Side-chain changes in a minibinder for ribosome-binding factor A

The starting design is a 65-residue minibinder that lays two helices against its target, ribosome-binding factor A from Bacillota. All structures and binding effects described here are computed, and none has been measured.

Target sequence: MTRIRAQKVAEQMKKELADILQHELKDPRIGFVTITRVEVSGDLQHAKIYVSVYGPEAEKEATLGVLTKAAGFIRGEIARRLHMRMAPELVFRLDESGEYSERIEHVLKSLKENEAND

Starting design: MSEEERELIEEMNERYKEFYRLMKKNGPKKLEEYKKKGSPDAEILYQLVKQAKFRIEIFEEKLSQ

Structure prediction before any mutation:
Amino acid sequence: MTRIRAQKVAEQMKKELADILQHELKDPRIGFVTITRVEVSGDLQHAKIYVSVYGPEAEKEATLGVLTKAAGFIRGEIARRLHMRMAPELVFRLDESGEYSERIEHVLKSLKENEAND
Amino acid sequence: MSEEERELIEEMNERYKEFYRLMKKNGPKKLEEYKKKGSPDAEILYQLVKQAKFRIEIFEEKLSQ
């Protein structure tokens, strides 16, 4: 039961975090970022937010830093959107698997290949 | 804003504008291809376009000040 609730909360948070990134976080240092995984603890007190950032290392570090500084704001937005008295505490981590970044690069490369052909 | 911050924003603005240009030019054809294949890359493409548009607006607003 607790695992199912934590998984459901994680799925809802992933959707809301994606929307917050696209519509509410206006810090100019945030680059192309995607939420790849959300892990919520069984007691719903803590959440690990894995993000993939496409770009040079400096932009990845800047993006993660801004997200970490904004964690309180984002947590408040999550609580409001999910109608929770208290949302899980957020920890942002870079997704170092490279899977999502490779898929993004593939999409971008295919767009450029159409332009480079004679 | 600091000079370092301005330079970062200018670089990002240029990259994101070039990406947006490519998406406007080639994106519709690629989206059609991904949809026909049932590829999840259709959703990736859509989300990248939305992020680019949002980020460019933010960059230009900041740079105008």

Binder Tyr16, Phe19, Leu48, Gln51 and Ala52 gather around target Phe32. To one side, binder Leu22, Met23, Asn26, Asp41 and Ile44 follow the target helix that runs from Tyr100 to Glu115. To the other, binder Arg55, Ile58 and Phe59 meet the target loop around Pro28. Each trial changes the best design so far and is compared with it.

1. Leu8→Val/Leu48→Glu/Arg55→Val is predicted to bind far worse. Originally, Leu8 touches target Arg29, Leu48 rests on target Phe32 and Ile104, and Arg55 hydrogen-bonds to the target backbone at Leu21, Leu25 and Asp27. The variant cannot be placed reliably. A carboxylate in a hydrophobic patch is a plausible cause, but the three effects cannot be separated.

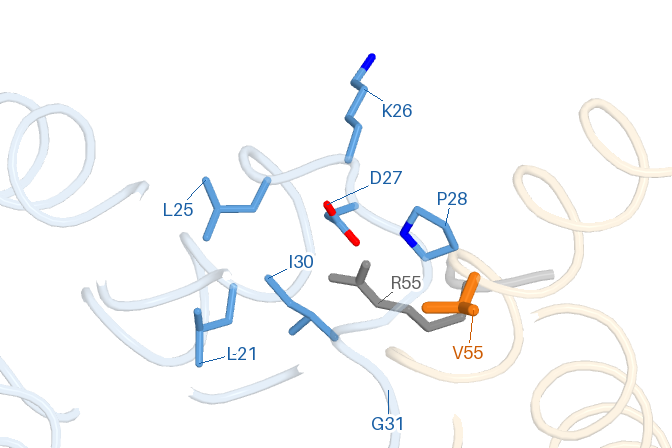
Arg55→Val, with the old side chain in gray, the new one in orange and target residues, including Leu21, Leu25 and Asp27, in blue. The close-ups each come from a single predicted structure, whose polar contacts are dashed; the text follows the consensus of the predictions, so the two can differ.

2. Ile58→Tyr is expected to hurt. Isoleucine lies against target Lys26 and Pro28, and the larger ring may fit this loop less easily, although the model gives no dependable pose in which to check.

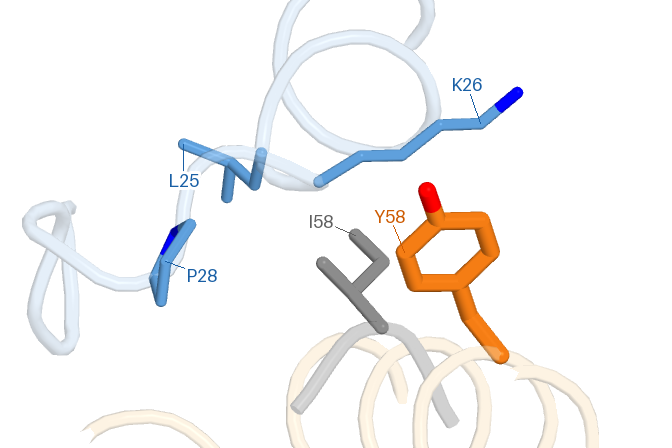
Ile58→Tyr beside target Leu25, Lys26 and Pro28.

3. Lys30→Asn leaves predicted binding about the same. Lysine reaches target Ser110 and Leu111, whereas the shorter asparagine finds no steady partner, which suggests that these contacts contribute little.

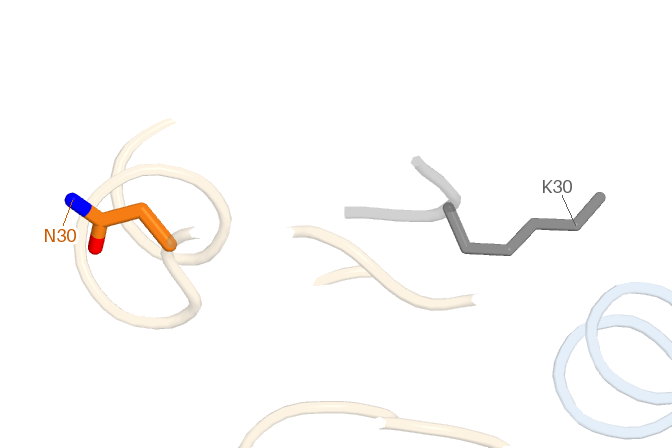
Lys30→Asn, with the old binder laid onto the new pose and no target residue near enough to draw.

4. With Tyr16→Trp, binding is predicted to hold steady. Both rings cover target Gly31 and Phe32, but tryptophan lacks tyrosine's hydrogen bond to the backbone of the latter. Aromatic packing may matter more here than that bond.

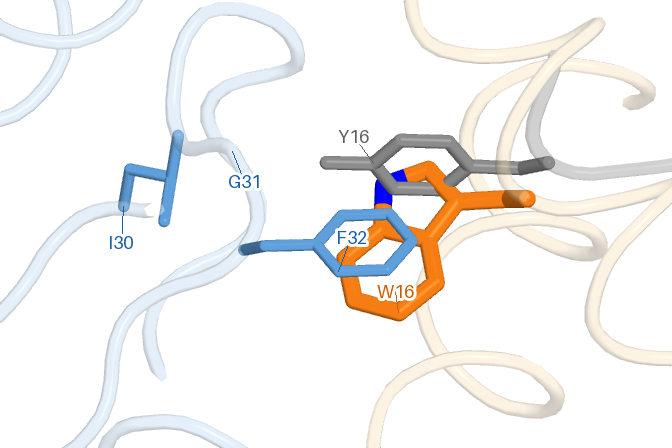
Tyr16→Trp beside target Ile30, Gly31 and Phe32.

5. Ile9→Ala/Lys30→Ser/Phe54→Arg is expected neither to help nor to hurt. Alanine gives up most of Ile9's contact with target Pro28, and Ser30 trades packing on target Ser110 and Leu111 for a hydrogen bond to target Asn114. Where Phe54 leans on target Gln22 and His23, arginine bonds to their backbone but brings its positive charge near target Lys26. Gains and losses may cancel.

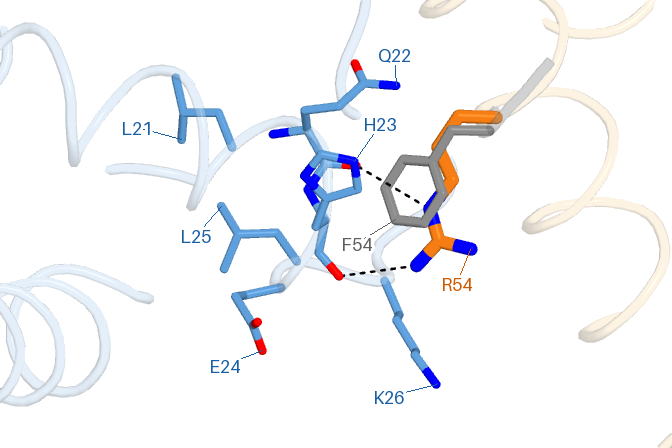
Phe54→Arg with target residues Leu21 through Lys26.

6. Phe59→Arg is predicted to boost binding greatly, and it is carried forward. Phenylalanine simply rests on target Pro28. Arginine keeps that contact and adds hydrogen bonds to the target backbone at Pro28 and Ile30. Loops often leave carbonyl oxygens exposed, and a guanidinium group on a long stem is well suited to reach them, which probably explains the gain. A salt bridge also forms between binder Glu5 and target Arg29.

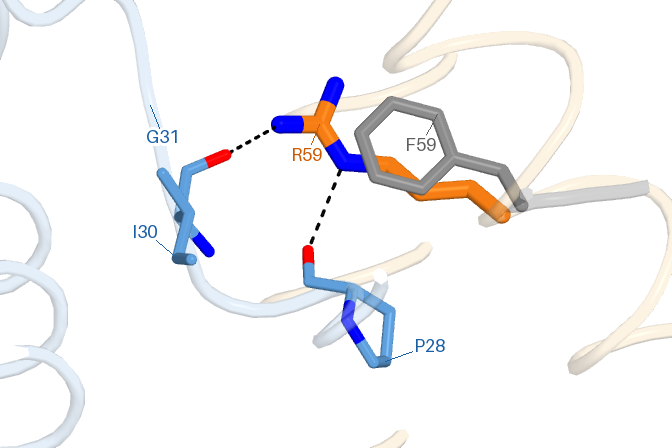
Phe59→Arg beside target Pro28, Ile30 and Gly31.

7. Glu5→Leu/Ile9→Asn/Leu48→Met is predicted to diminish binding sharply. Leu5 replaces the salt bridge to target Arg29 with simple packing, and Asn9 only grazes target Pro28 and Arg29, which isoleucine covers. Met48 keeps leucine's partners and adds target Val107, yet binder Ala52 loses contact with target Phe32. Either a looser hold on the loop or a disturbed hydrophobic center could be responsible.

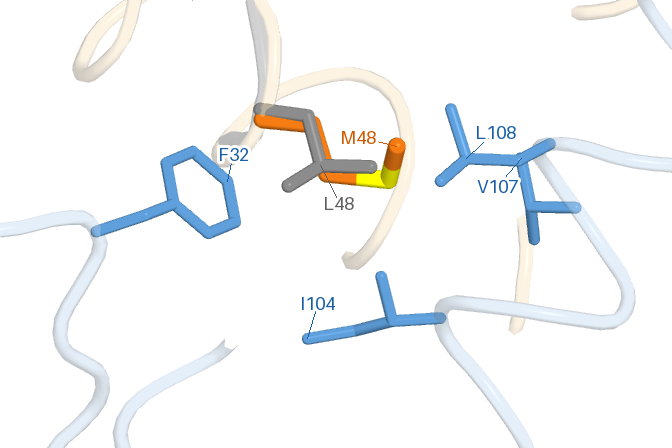
Leu48→Met among target Phe32, Ile104, Val107 and Leu108.

8. Ile44→Leu makes little difference to predicted binding. Both isomers touch target Tyr100 and Arg103, and leucine exchanges target Val107 for Ile104, apparently an even trade between hydrophobic neighbors.

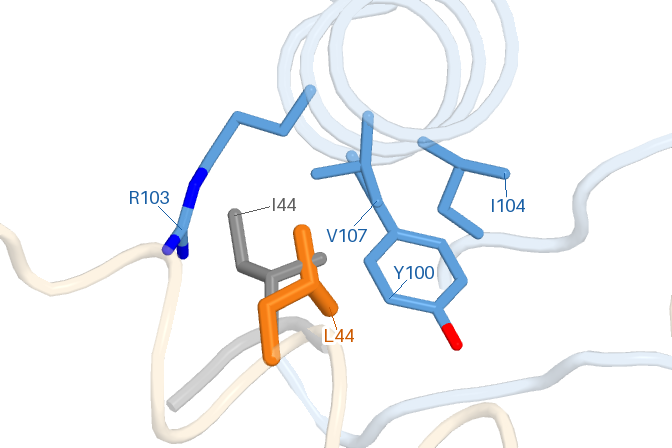
Ile44→Leu against target Tyr100, Arg103, Ile104 and Val107.

9. The Phe19→Tyr variant is predicted to bind better and becomes the best design so far. Either ring sits against target Phe32, Tyr54 and Leu108. No hydrogen bond to the target appears for the added hydroxyl, so the contacts do not explain the improvement.

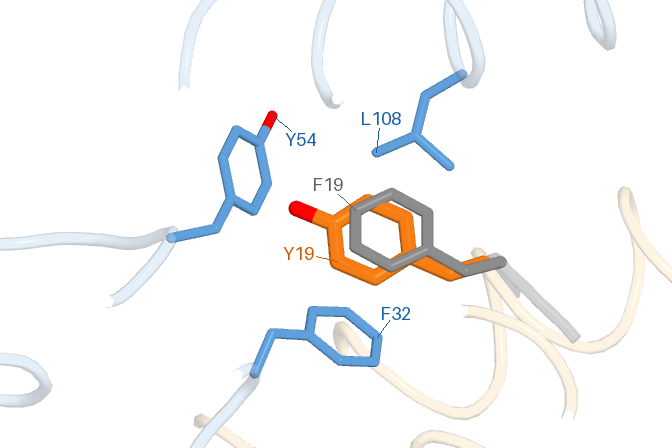
Phe19→Tyr among target Phe32, Tyr54 and Leu108.

10. Gln51→Ile is predicted to diminish binding. Isoleucine still touches target Phe32, but its side chain cannot reproduce glutamine's hydrogen bond to the backbone of target Val33. The position seems to need a polar tip, even beside a hydrophobic patch.

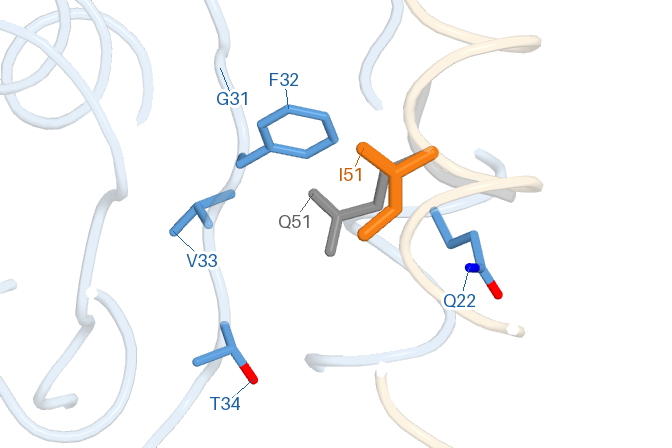
Gln51→Ile near target Gln22, Phe32 and Val33.

11. With Tyr19→Asn, the design is predicted to bind worse. The small amide keeps contact with target Leu108 but no longer reaches target Phe32 or Tyr54. Lost packing between aromatic rings is the likely cost.

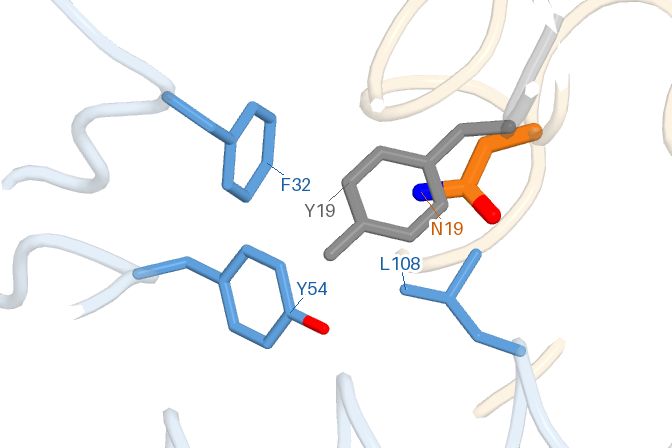
Tyr19→Asn with target Phe32, Tyr54 and Leu108.

12. Tyr34→Leu/Arg55→Phe/Ile58→Tyr is expected to hurt badly. Leu34 loses tyrosine's hydrogen bond to target Ser110. Phe55 settles on target Gly31 and Phe32, without arginine's bonds to the target backbone at Leu21 and Leu25. Tyr58 keeps isoleucine's partners and adds a bond to the backbone of target Lys26, although this change is unfavorable alone in trial 2. The lost hydrogen bonds and the added bulk may both contribute.

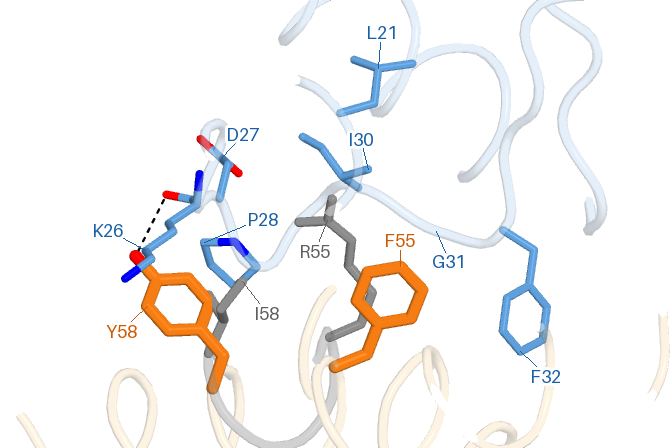
Arg55→Phe/Ile58→Tyr near target Leu21, Lys26, Pro28, Gly31 and Phe32.

13. Asn26→Tyr/Ile44→Leu/Gln47→Asp is expected to help, and all three changes are carried forward. Asn26 bonds to the backbone of target Leu111 and touches target Asn114. Tyrosine instead spreads across target Asn114, Glu115 and Asp118, hydrogen-bonding to the last. Leu44 again reaches target Ile104. Asp47 gives up glutamine's bond to target Gln22, while binder Gln51 gains one to target Tyr100. Since Leu44 alone is neutral in trial 8, the broader contact of Tyr26 is a tempting explanation, but no variant isolates it.

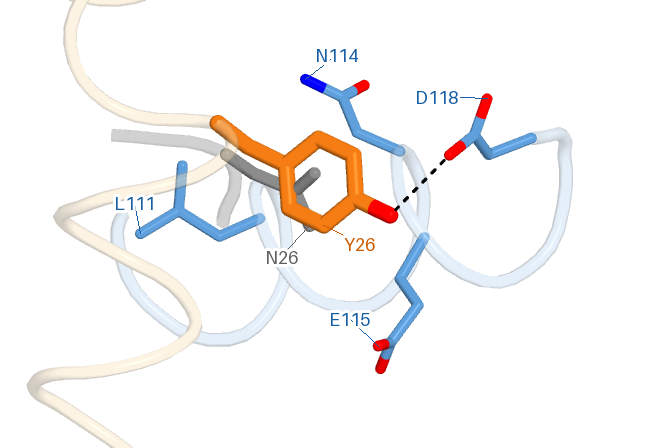
Asn26→Tyr beside target Leu111, Asn114, Glu115 and Asp118.

14. Met23→Phe/Lys25→Arg/Ile58→Gln is predicted to bind about equally well. Phe23 extends methionine's contact with target Leu111 to target Phe32 and Leu108, and Arg25 turns a glancing approach to target Asp118 into a salt bridge. Gln58 keeps target Lys26 but loses target Pro28, which may offset those additions.

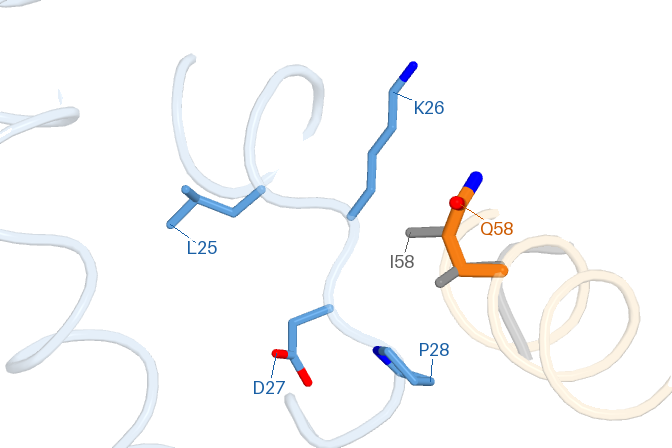
Ile58→Gln with target residues Leu25 through Pro28.

15. After Arg55→Gln, predicted binding is essentially unchanged. The hydrogen bonds to the target backbone at Leu21 and Leu25 give way to one at Gly31. A positive charge therefore seems dispensable here, perhaps provided the side chain can still bond to the loop, as valine and phenylalanine cannot.

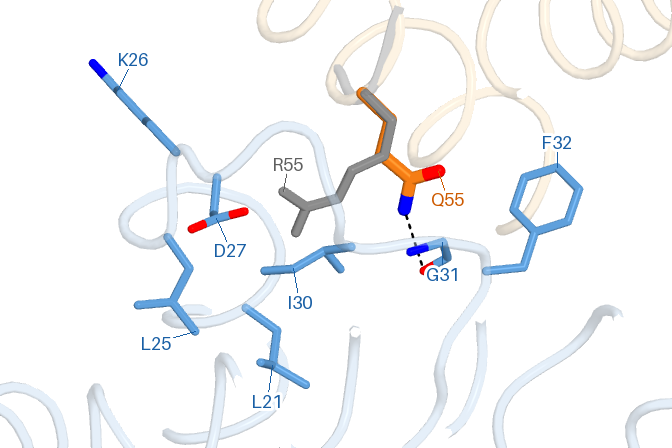
Arg55→Gln near target Leu21, Leu25, Ile30 and Gly31.

16. Asp47→Asn/Arg55→Asp/Arg59→Glu is predicted to bind much worse. Asp47 has little contact to lose, but both arginines donate hydrogen bonds to the target backbone. Carboxylates cannot do this and may be repelled by the carbonyl oxygens and by target Asp27. This reading is tentative, because the changes come together and no trustworthy pose emerges.

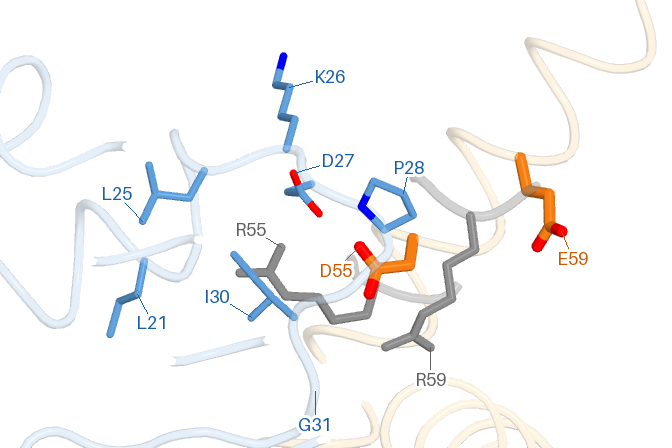
Arg55→Asp/Arg59→Glu, with the variant laid onto the earlier design's pose, near target Leu21, Leu25, Asp27, Pro28 and Ile30.

17. Phe54→Lys is expected to have little effect on binding. The ring's packing on target Gln22, His23 and Leu25 disappears, the lysine sits near the like charge of target Lys26, and binder Arg55 loses its bond to target Leu21. The contacts do not show why these losses are tolerated.

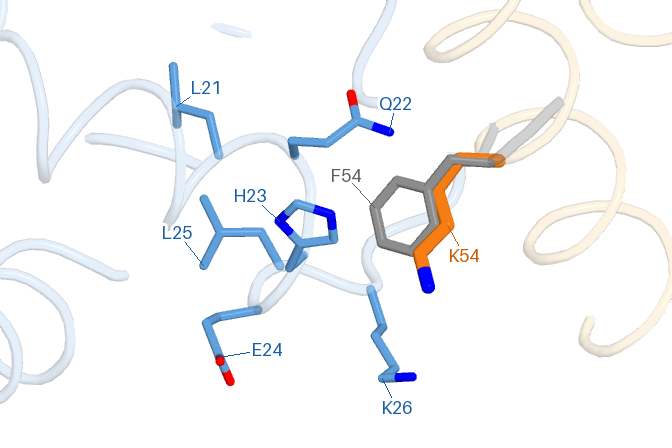
Phe54→Lys with target residues Leu21 through Lys26.

The best design overall is that of trial 13. It carries Phe19→Tyr/Asn26→Tyr/Ile44→Leu/Gln47→Asp/Phe59→Arg, has a confidently modelled interface and is predicted to bind far better than the start.

Final design: MSEEERELIEEMNERYKEYYRLMKKYGPKKLEEYKKKGSPDAELLYDLVKQAKFRIEIREEKLSQ

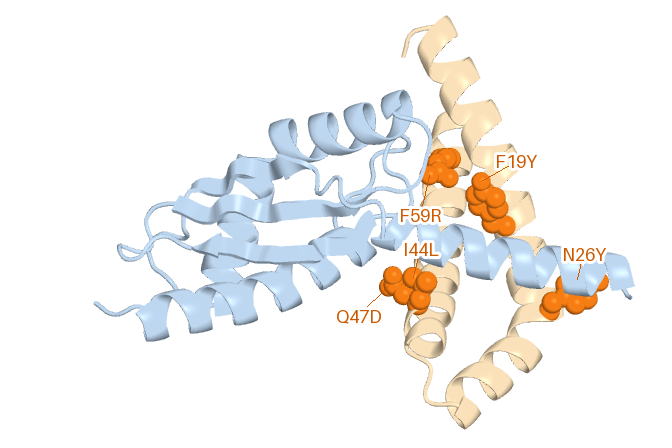
The final complex, with the target in pale blue, the binder in pale orange and the side chains that differ from the start as orange spheres.

The predictions favor a binder that offers hydrogen-bond donors to the target backbone from Leu21 to Val33. Arginine at binder position 59 gives the largest predicted gain, position 55 accepts arginine or glutamine, and position 51 prefers glutamine to isoleucine. Around target Phe32, they favor aromatic rings at binder positions 16 and 19, with tyrosine the best tried at 19, and the best design retains leucine at 48. Along the target helix, isoleucine or leucine serves at binder position 44, and Tyr26 is favored in the company of Leu44 and Asp47. Binder positions 30 and 54 are more forgiving.

The predictions argue against a small polar residue at binder position 19 and tyrosine at 58. On the less direct evidence of combined changes, they also discourage acidic residues at 48, 55 and 59, and a purely hydrophobic side chain at 55.